# Side-chain substitutions at a nanobody interface with an eL8/eL30/eS12/Gadd45 domain protein

The target was a ribosomal protein eL8/eL30/eS12/Gadd45 domain-containing protein from an Oscillospiraceae bacterium, and the binder was a 113-residue nanobody (VHH).

Target sequence: MSRKIISALSLARRGGKLEMGFLASKTAVEKNRAKVIAVTSDISEGTLKKIKRVCLEGDVDIAYLPITKEDLEKQGMRSFVLCAICDDNFKNLLDKAMGEADIC

Starting nanobody: QVQLQESGGGLVQAGGSLRLSCAASGNTFSDYDMGWYRQAPGKEREFVAAILDVDIIFYADSVKGRFTISRDNAKNTVYLQMNSLKPEDTAVYYCASSQTDYWGQGTQVTVSS

Backbone model:
Amino acid sequence: MSRKIISALSLARRGGKLEMGFLASKTAVEKNRAKVIAVTSDISEGTLKKIKRVCLEGDVDIAYLPITKEDLEKQGMRSFVLCAICDDNFKNLLDKAMGEADIC
Amino acid sequence: QVQLQESGGGLVQAGGSLRLSCAASGNTFSDYDMGWYRQAPGKEREFVAAILDVDIIFYADSVKGRFTISRDNAKNTVYLQMNSLKPEDTAVYYCASSQTDYWGQGTQVTVSS
């Protein structure tokens, strides 16, 4: 379930289309590179408030991931609480992985 | 842990076909997720196709309908079947997984007109 979501992010990273962390993600939104911002479930309220403002001003949607930054580490990713996906192919891949995560 | 080796590239005329292989070694190949990427000279590496688990298969728009990704768990191998090849498909092709953090040497695909 969460493995597929993290794999989609990892593949986006391998493709050079994942910006990880607050500053890189904010920059990607401001430069119109971000197609979606994804946040972990353990993002702090303060950090979430900040990135929500960035996304509102940049007209970018937020995907709320059912994973923690520790889940990222366990699957070999760098840990972060938010990232920007900068390519529509990888945005769509993430959407598909999240849809499969909702299957009962 | 997991070692990945690309193979199957070559020279082919436009309209032709090639099948690339990504062979895994190690004990954890089954159920992990794989992607194919390519890099043409002077261009950024780009996404081609992914297989997540047994039922999520995804392609870049530029290859939809022409390329097919598949997996053979008995051989620990992921394949990329490339049909109706075009000169713009010319690139070095790489495979990657969530369990690797390196790029191999890749396999060269050259499509002549």

The site was mostly helical, spanning target residues R3 to K17 and N89 to E100. In the starting design, nanobody CDR1 and CDR2 brought aspartates to target R3 and K4, while CDR2 also laid hydrophobic side chains against target L93 and K96. CDR3 hydrogen-bonded to target R14, and framework residues met target L11, G15, K17 and F90. Nanobody numbering is sequential along the chain, and all substitutions were in the nanobody.

All structures were computed, so every binding effect reported here is a prediction rather than a measurement.

## CDR2 between the target helices

Upon L52->F, the complex was predicted to form less readily than with the starting design, which remained the current lead. The leucine had touched target L93, and the ring also reached K4, S7, A8 and L11. However, nanobody D53, I57 and F58 lost contacts with target K4, K96 and N89, respectively, suggesting that the added bulk displaced the rest of CDR2.

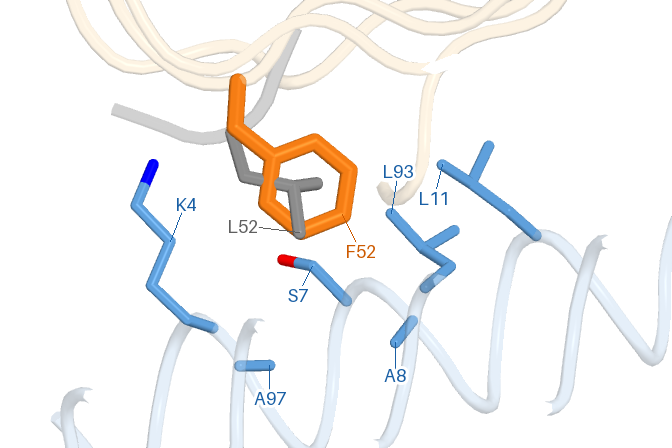
L52->F with target K4, S7, A8, L11, L93 and A97; close-ups show the old side chain in gray, the new one in orange and target residues in blue. Only one of the repeated predictions is pictured each time, with dashes for its possible hydrogen bonds; the text goes by what most predictions agree on, which may be fewer bonds.

Judged against the current lead, the I56->F variant's modelled hold was far firmer. Isoleucine had rested against target K4, K96 and E100. Phenylalanine kept both lysines and exchanged E100 for L93 and A97, probably because a flat, nonpolar ring suited this patch of hydrophobic residues and lysine stems. Nanobody L52 shifted from target L93 to S7, and nanobody D61 gained a backbone hydrogen bond to target N89. This variant became the current lead.

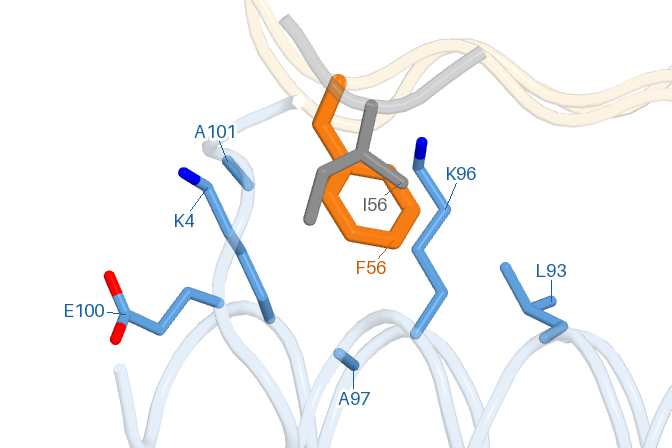
I56->F with target K4, L93, K96, A97, E100 and A101.

## CDR3 and CDR2 around target S7

The S98->Y variant looked like a step backward in the prediction. Serine in this CDR3 position had only grazed target S10, L11 and R13, whereas tyrosine lay against S7 and S10 and hydrogen-bonded to Q75. These added contacts did not explain the decline, although the ring may have been too large to sit comfortably.

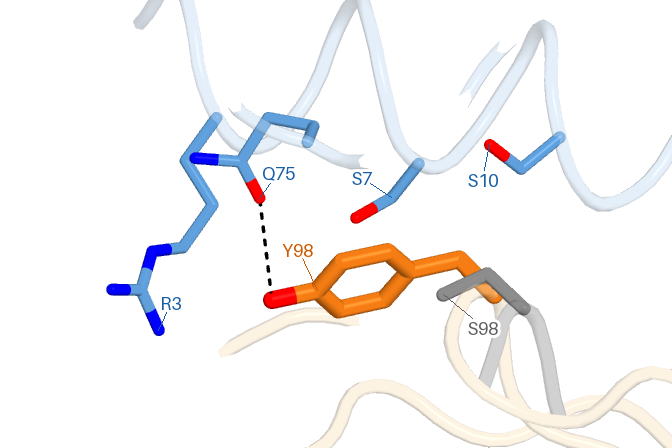
S98->Y with target R3, S7, S10 and Q75.

Upon F56->P, the complex was expected to form far less readily. Proline made no stable contact in place of the ring's packing against target K4, L93, K96 and A97, and nanobody D53 lost its salt bridge to target K4. The short side chain presumably left the patch uncovered, and its constrained backbone may have distorted the loop.

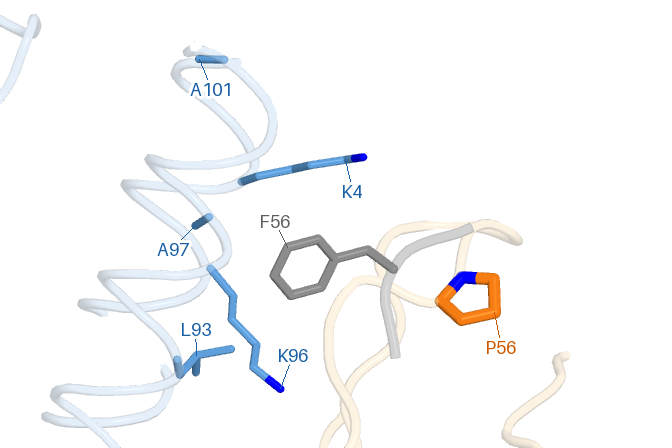
F56->P with target K4, L93, K96, A97 and A101.

Relative to the current lead, L52->W gave a far looser predicted hold. Leucine had touched target S7; tryptophan hydrogen-bonded to it and spread across K4, L11 and L93. Meanwhile, nanobody D53 lost both its packing and its salt bridge with target K4. As with phenylalanine, a larger residue appeared to gain contacts at its neighbors' expense.

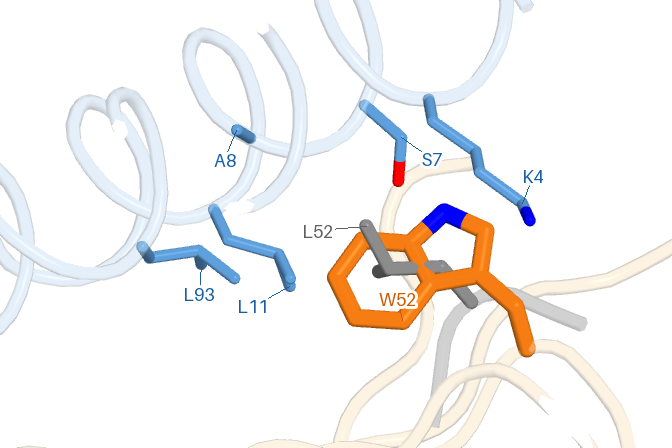
L52->W with target K4, S7, A8, L11 and L93.

## CDR3 at target R14 and CDR1 at target S7

T100->S made no clear difference to predicted binding, and the current lead was kept. Serine retained the backbone hydrogen bond to target R14 but lost threonine's side-chain bond, while nanobody D33 formed a salt bridge with target R3. The side-chain bond seemed dispensable, or its loss was offset.

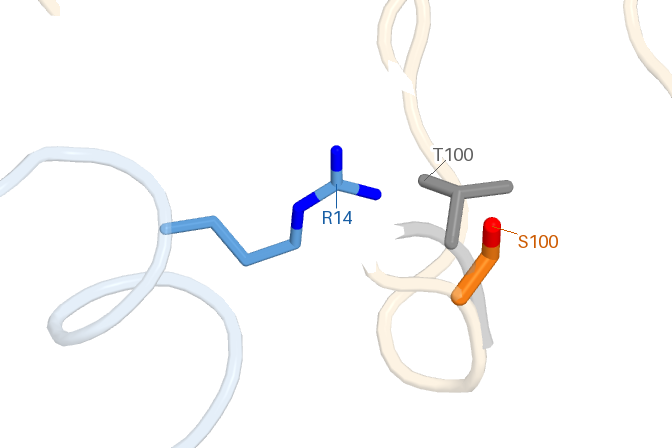
T100->S with target R14.

With D33->T, the modelled complex formed far less readily. Threonine preserved the aspartate's hydrogen bond and packing with target S7 and added L11, but nanobody L52 lost target S7 and nanobody D53 lost target K4. Removing a negative charge near the basic start of the helix was a plausible cause, perhaps compounded by the branched side chain disturbing CDR2.

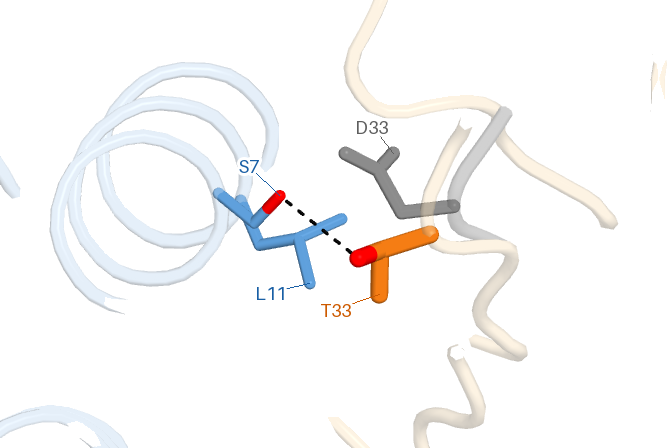
D33->T with target S7 and L11.

## CDR2 and CDR1 along the helical face

The F56->L variant's computed hold was looser than the current lead's. Leucine kept target K4, K96 and A97 and reached E100, but missed L93. Nanobody D53 moved its salt bridge from target K4 to R3, and nanobody D33 and D55 gained bridges without rescuing the variant. Hydrophobicity alone apparently could not replace the ring's shape and reach.

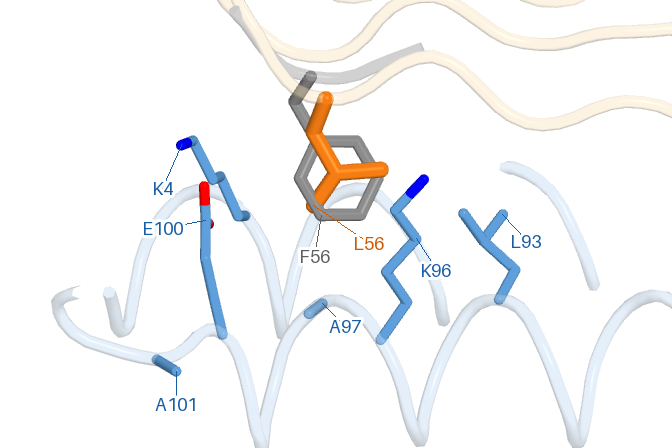
F56->L with target K4, L93, K96, A97, E100 and A101.

D33->A also looked like a setback in the model. Alanine touched target L11 but gave up the hydrogen bond and packing with S7. Since threonine had kept that bond and still suffered a larger decline, the carboxylate lost in both variants was probably more important than the bond itself.

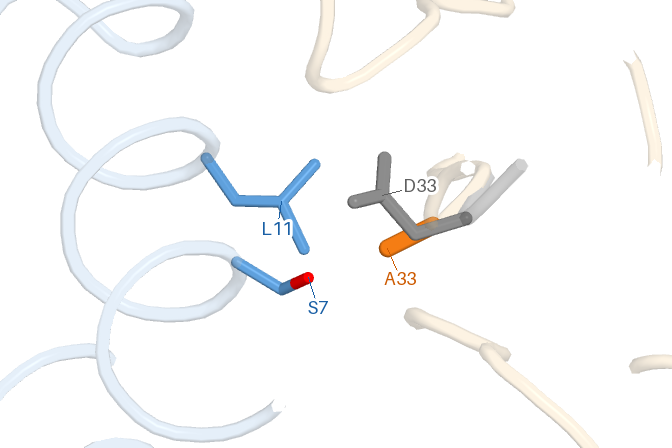
D33->A with target S7 and L11.

Upon L52->N, complex formation was predicted to be far less favorable. Asparagine replaced nonpolar contact with target S7 by a hydrogen bond. Nanobody D53 again left target K4 for R3, and nanobody F56 lost target L93. Because asparagine is close to leucine in size, the result suggested that this position needed nonpolar character as well as a suitable volume.

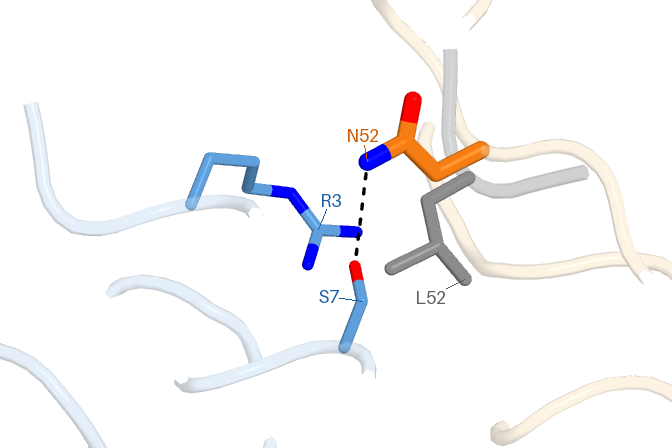
L52->N with target R3 and S7, with the old binder superimposed on the new pose.

Against the current lead, F56->Y had a far looser modelled hold. Tyrosine stayed beside target K4 and K96 and hydrogen-bonded to the A97 backbone, but no longer packed against L93 or A97. Accommodating the hydroxyl may have pulled the ring off the hydrophobic patch. Of the residues tried here, only phenylalanine reached L93.

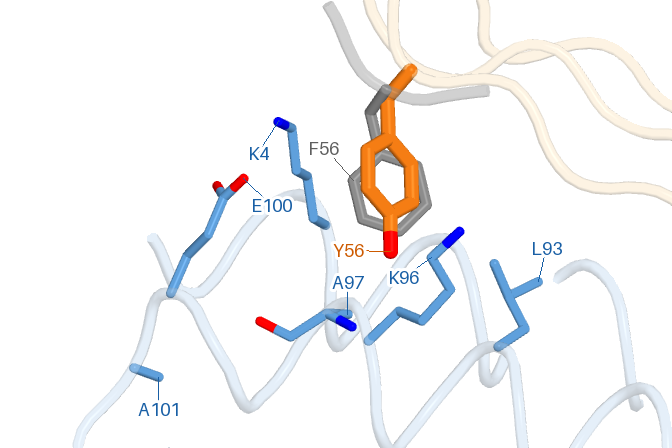
F56->Y with target K4, L93, K96, A97, E100 and A101.

The prediction for F58->H pointed to weaker binding. Histidine maintained this CDR2 position's contacts with target N92 and L93 and added a hydrogen bond to the N89 backbone. No contact loss accounted for the result, but a smaller, more polar ring may have covered L93 less effectively.

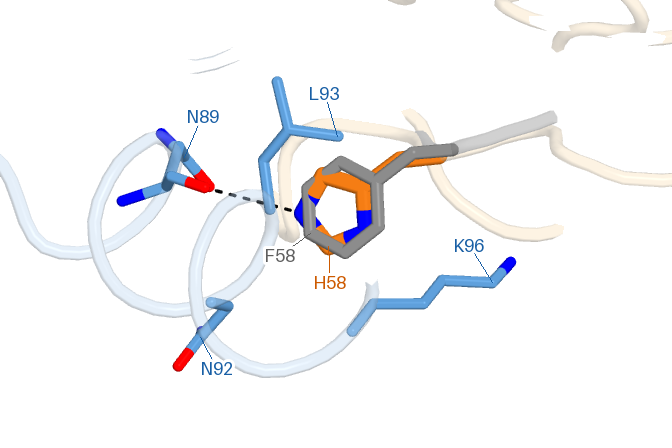
F58->H with target N89, N92, L93 and K96.

## CDR3 against target S7 to R14

Upon S98->P, the complex was predicted to form about as readily as before, so the current lead stood. Proline turned serine's marginal contacts into packing against target S7, S10 and L11, and nanobody D33 paired with target R3. Any benefit from the compact, nonpolar ring may have been cancelled by its backbone constraint.

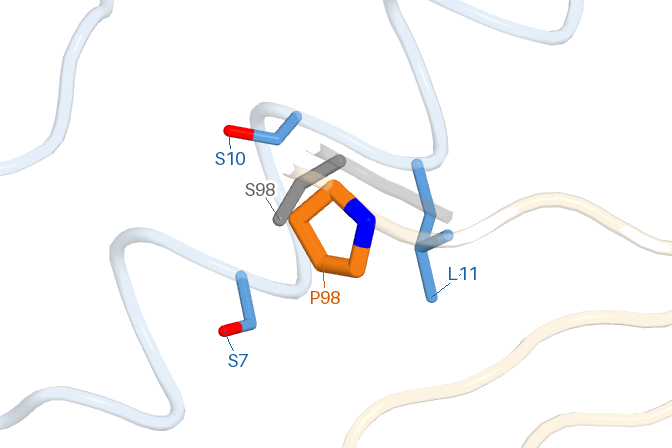
S98->P with target S7, S10 and L11.

Compared with the current lead, the A96->R variant's expected hold was far looser. Alanine had scarcely met target L11 and R14, whereas arginine placed a positive charge directly against R14. Nanobody S97, T100 and Y102 all lost hydrogen bonds to that residue, although nanobody D101 gained a salt bridge with it. Repulsion and crowding probably disrupted the way CDR3 held R14.

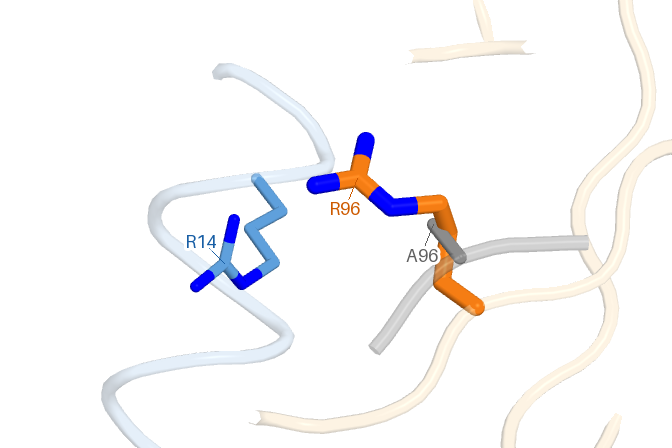
A96->R with target R14.

S98->A looked like an improvement in predicted binding and became the current lead, retaining I56->F. Where serine had made only glancing contact, alanine settled against target S7 and L11. Nanobody D33, F58 and Q99 gained contacts with target R3, K96 and S7, respectively, while nanobody T100 lost its side-chain bond to target R14. A methyl group apparently supplied nonpolar contact without tyrosine's bulk or proline's constraint.

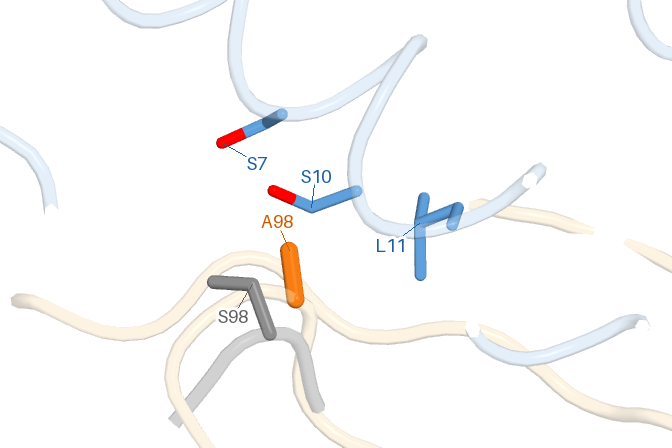
S98->A with target S7, S10 and L11.

## CDR2 and CDR3 at target R3, R14 and L93

With L52->K, the computed complex formed far less readily. In the current lead, L52 lay against target K4 and S7 and made a backbone hydrogen bond to R3. Lysine gave up these interactions and sat beside the like-charged R3, and the salt bridge from nanobody D33 to target R3 disappeared. Repulsion was a likely contributor. As with every replacement of L52, nanobody D53 also stopped packing against target K4.

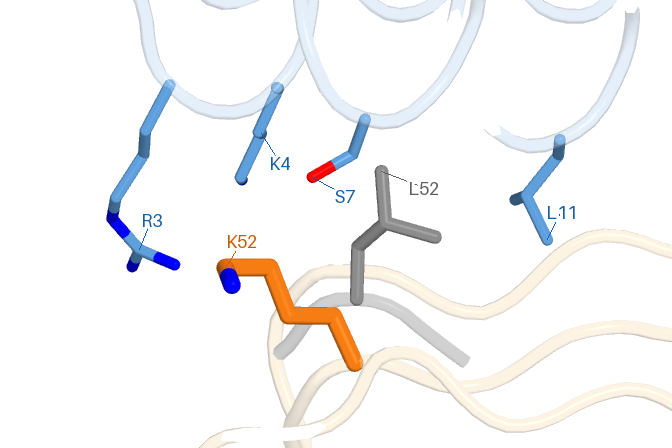
L52->K with target R3, K4, S7 and L11.

Judged against the alanine-bearing current lead, T100->S had neither a firmer nor a looser predicted hold and was not adopted. Both residues bonded to target R14 through the backbone alone, consistent with threonine's methyl group contributing little.

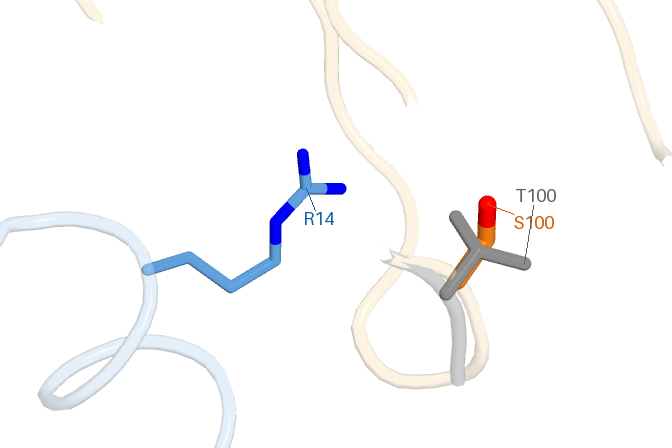
T100->S with target R14.

F58->L looked like a large step backward in the model. Phenylalanine had spanned target N89, N92, L93 and K96, but leucine kept only N92 and L93, and nanobody D61 lost its bond to target N89. Together with the milder decline for histidine, this suggested that the position favored a flat ring, preferably a nonpolar one.

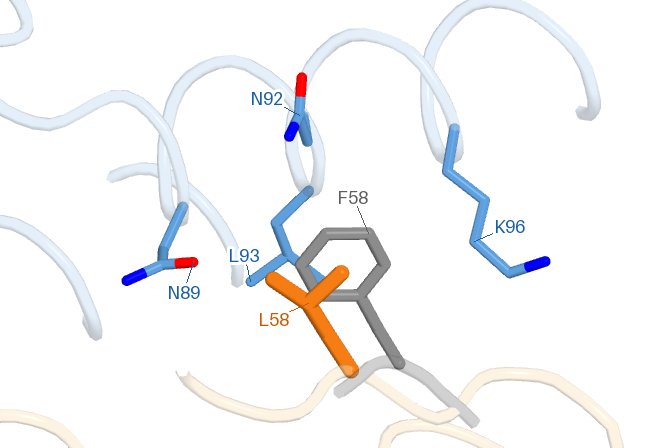
F58->L with target N89, N92, L93 and K96.

## The resulting interface

The best design carried I56->F + S98->A. It was predicted to bind far better than the starting nanobody, and its interface was modelled with confidence.

Final nanobody: QVQLQESGGGLVQAGGSLRLSCAASGNTFSDYDMGWYRQAPGKEREFVAAILDVDFIFYADSVKGRFTISRDNAKNTVYLQMNSLKPEDTAVYYCASAQTDYWGQGTQVTVSS

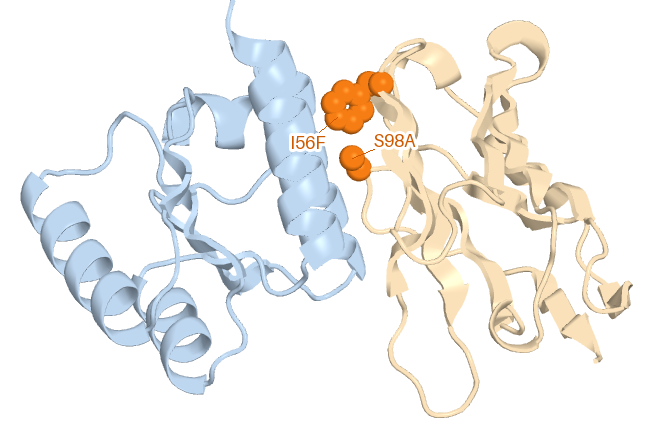
The whole final complex, with the target in pale blue, the nanobody in pale orange and side chains that differ from the start as orange spheres.

On the target helix bearing L93 and K96, the predictions favored phenylalanine at nanobody positions 56 and 58 over both aliphatic residues and more polar rings. Near target R3, K4 and S7, they favored aspartate at 33 and a medium-sized, nonpolar leucine at 52, with nanobody D53 left in contact with target K4. In CDR3, they favored alanine at 98 beside target S7 and L11, and intact backbone hydrogen bonds to target R14, with either threonine or serine at 100.

The predictions disfavored positive charge at nanobody positions 52 and 96, aromatic bulk at 52 and 98, and proline at 56. Extra contacts or hydrogen bonds were no guarantee of better predicted binding, especially when they came at the cost of nonpolar packing or of neighboring interactions.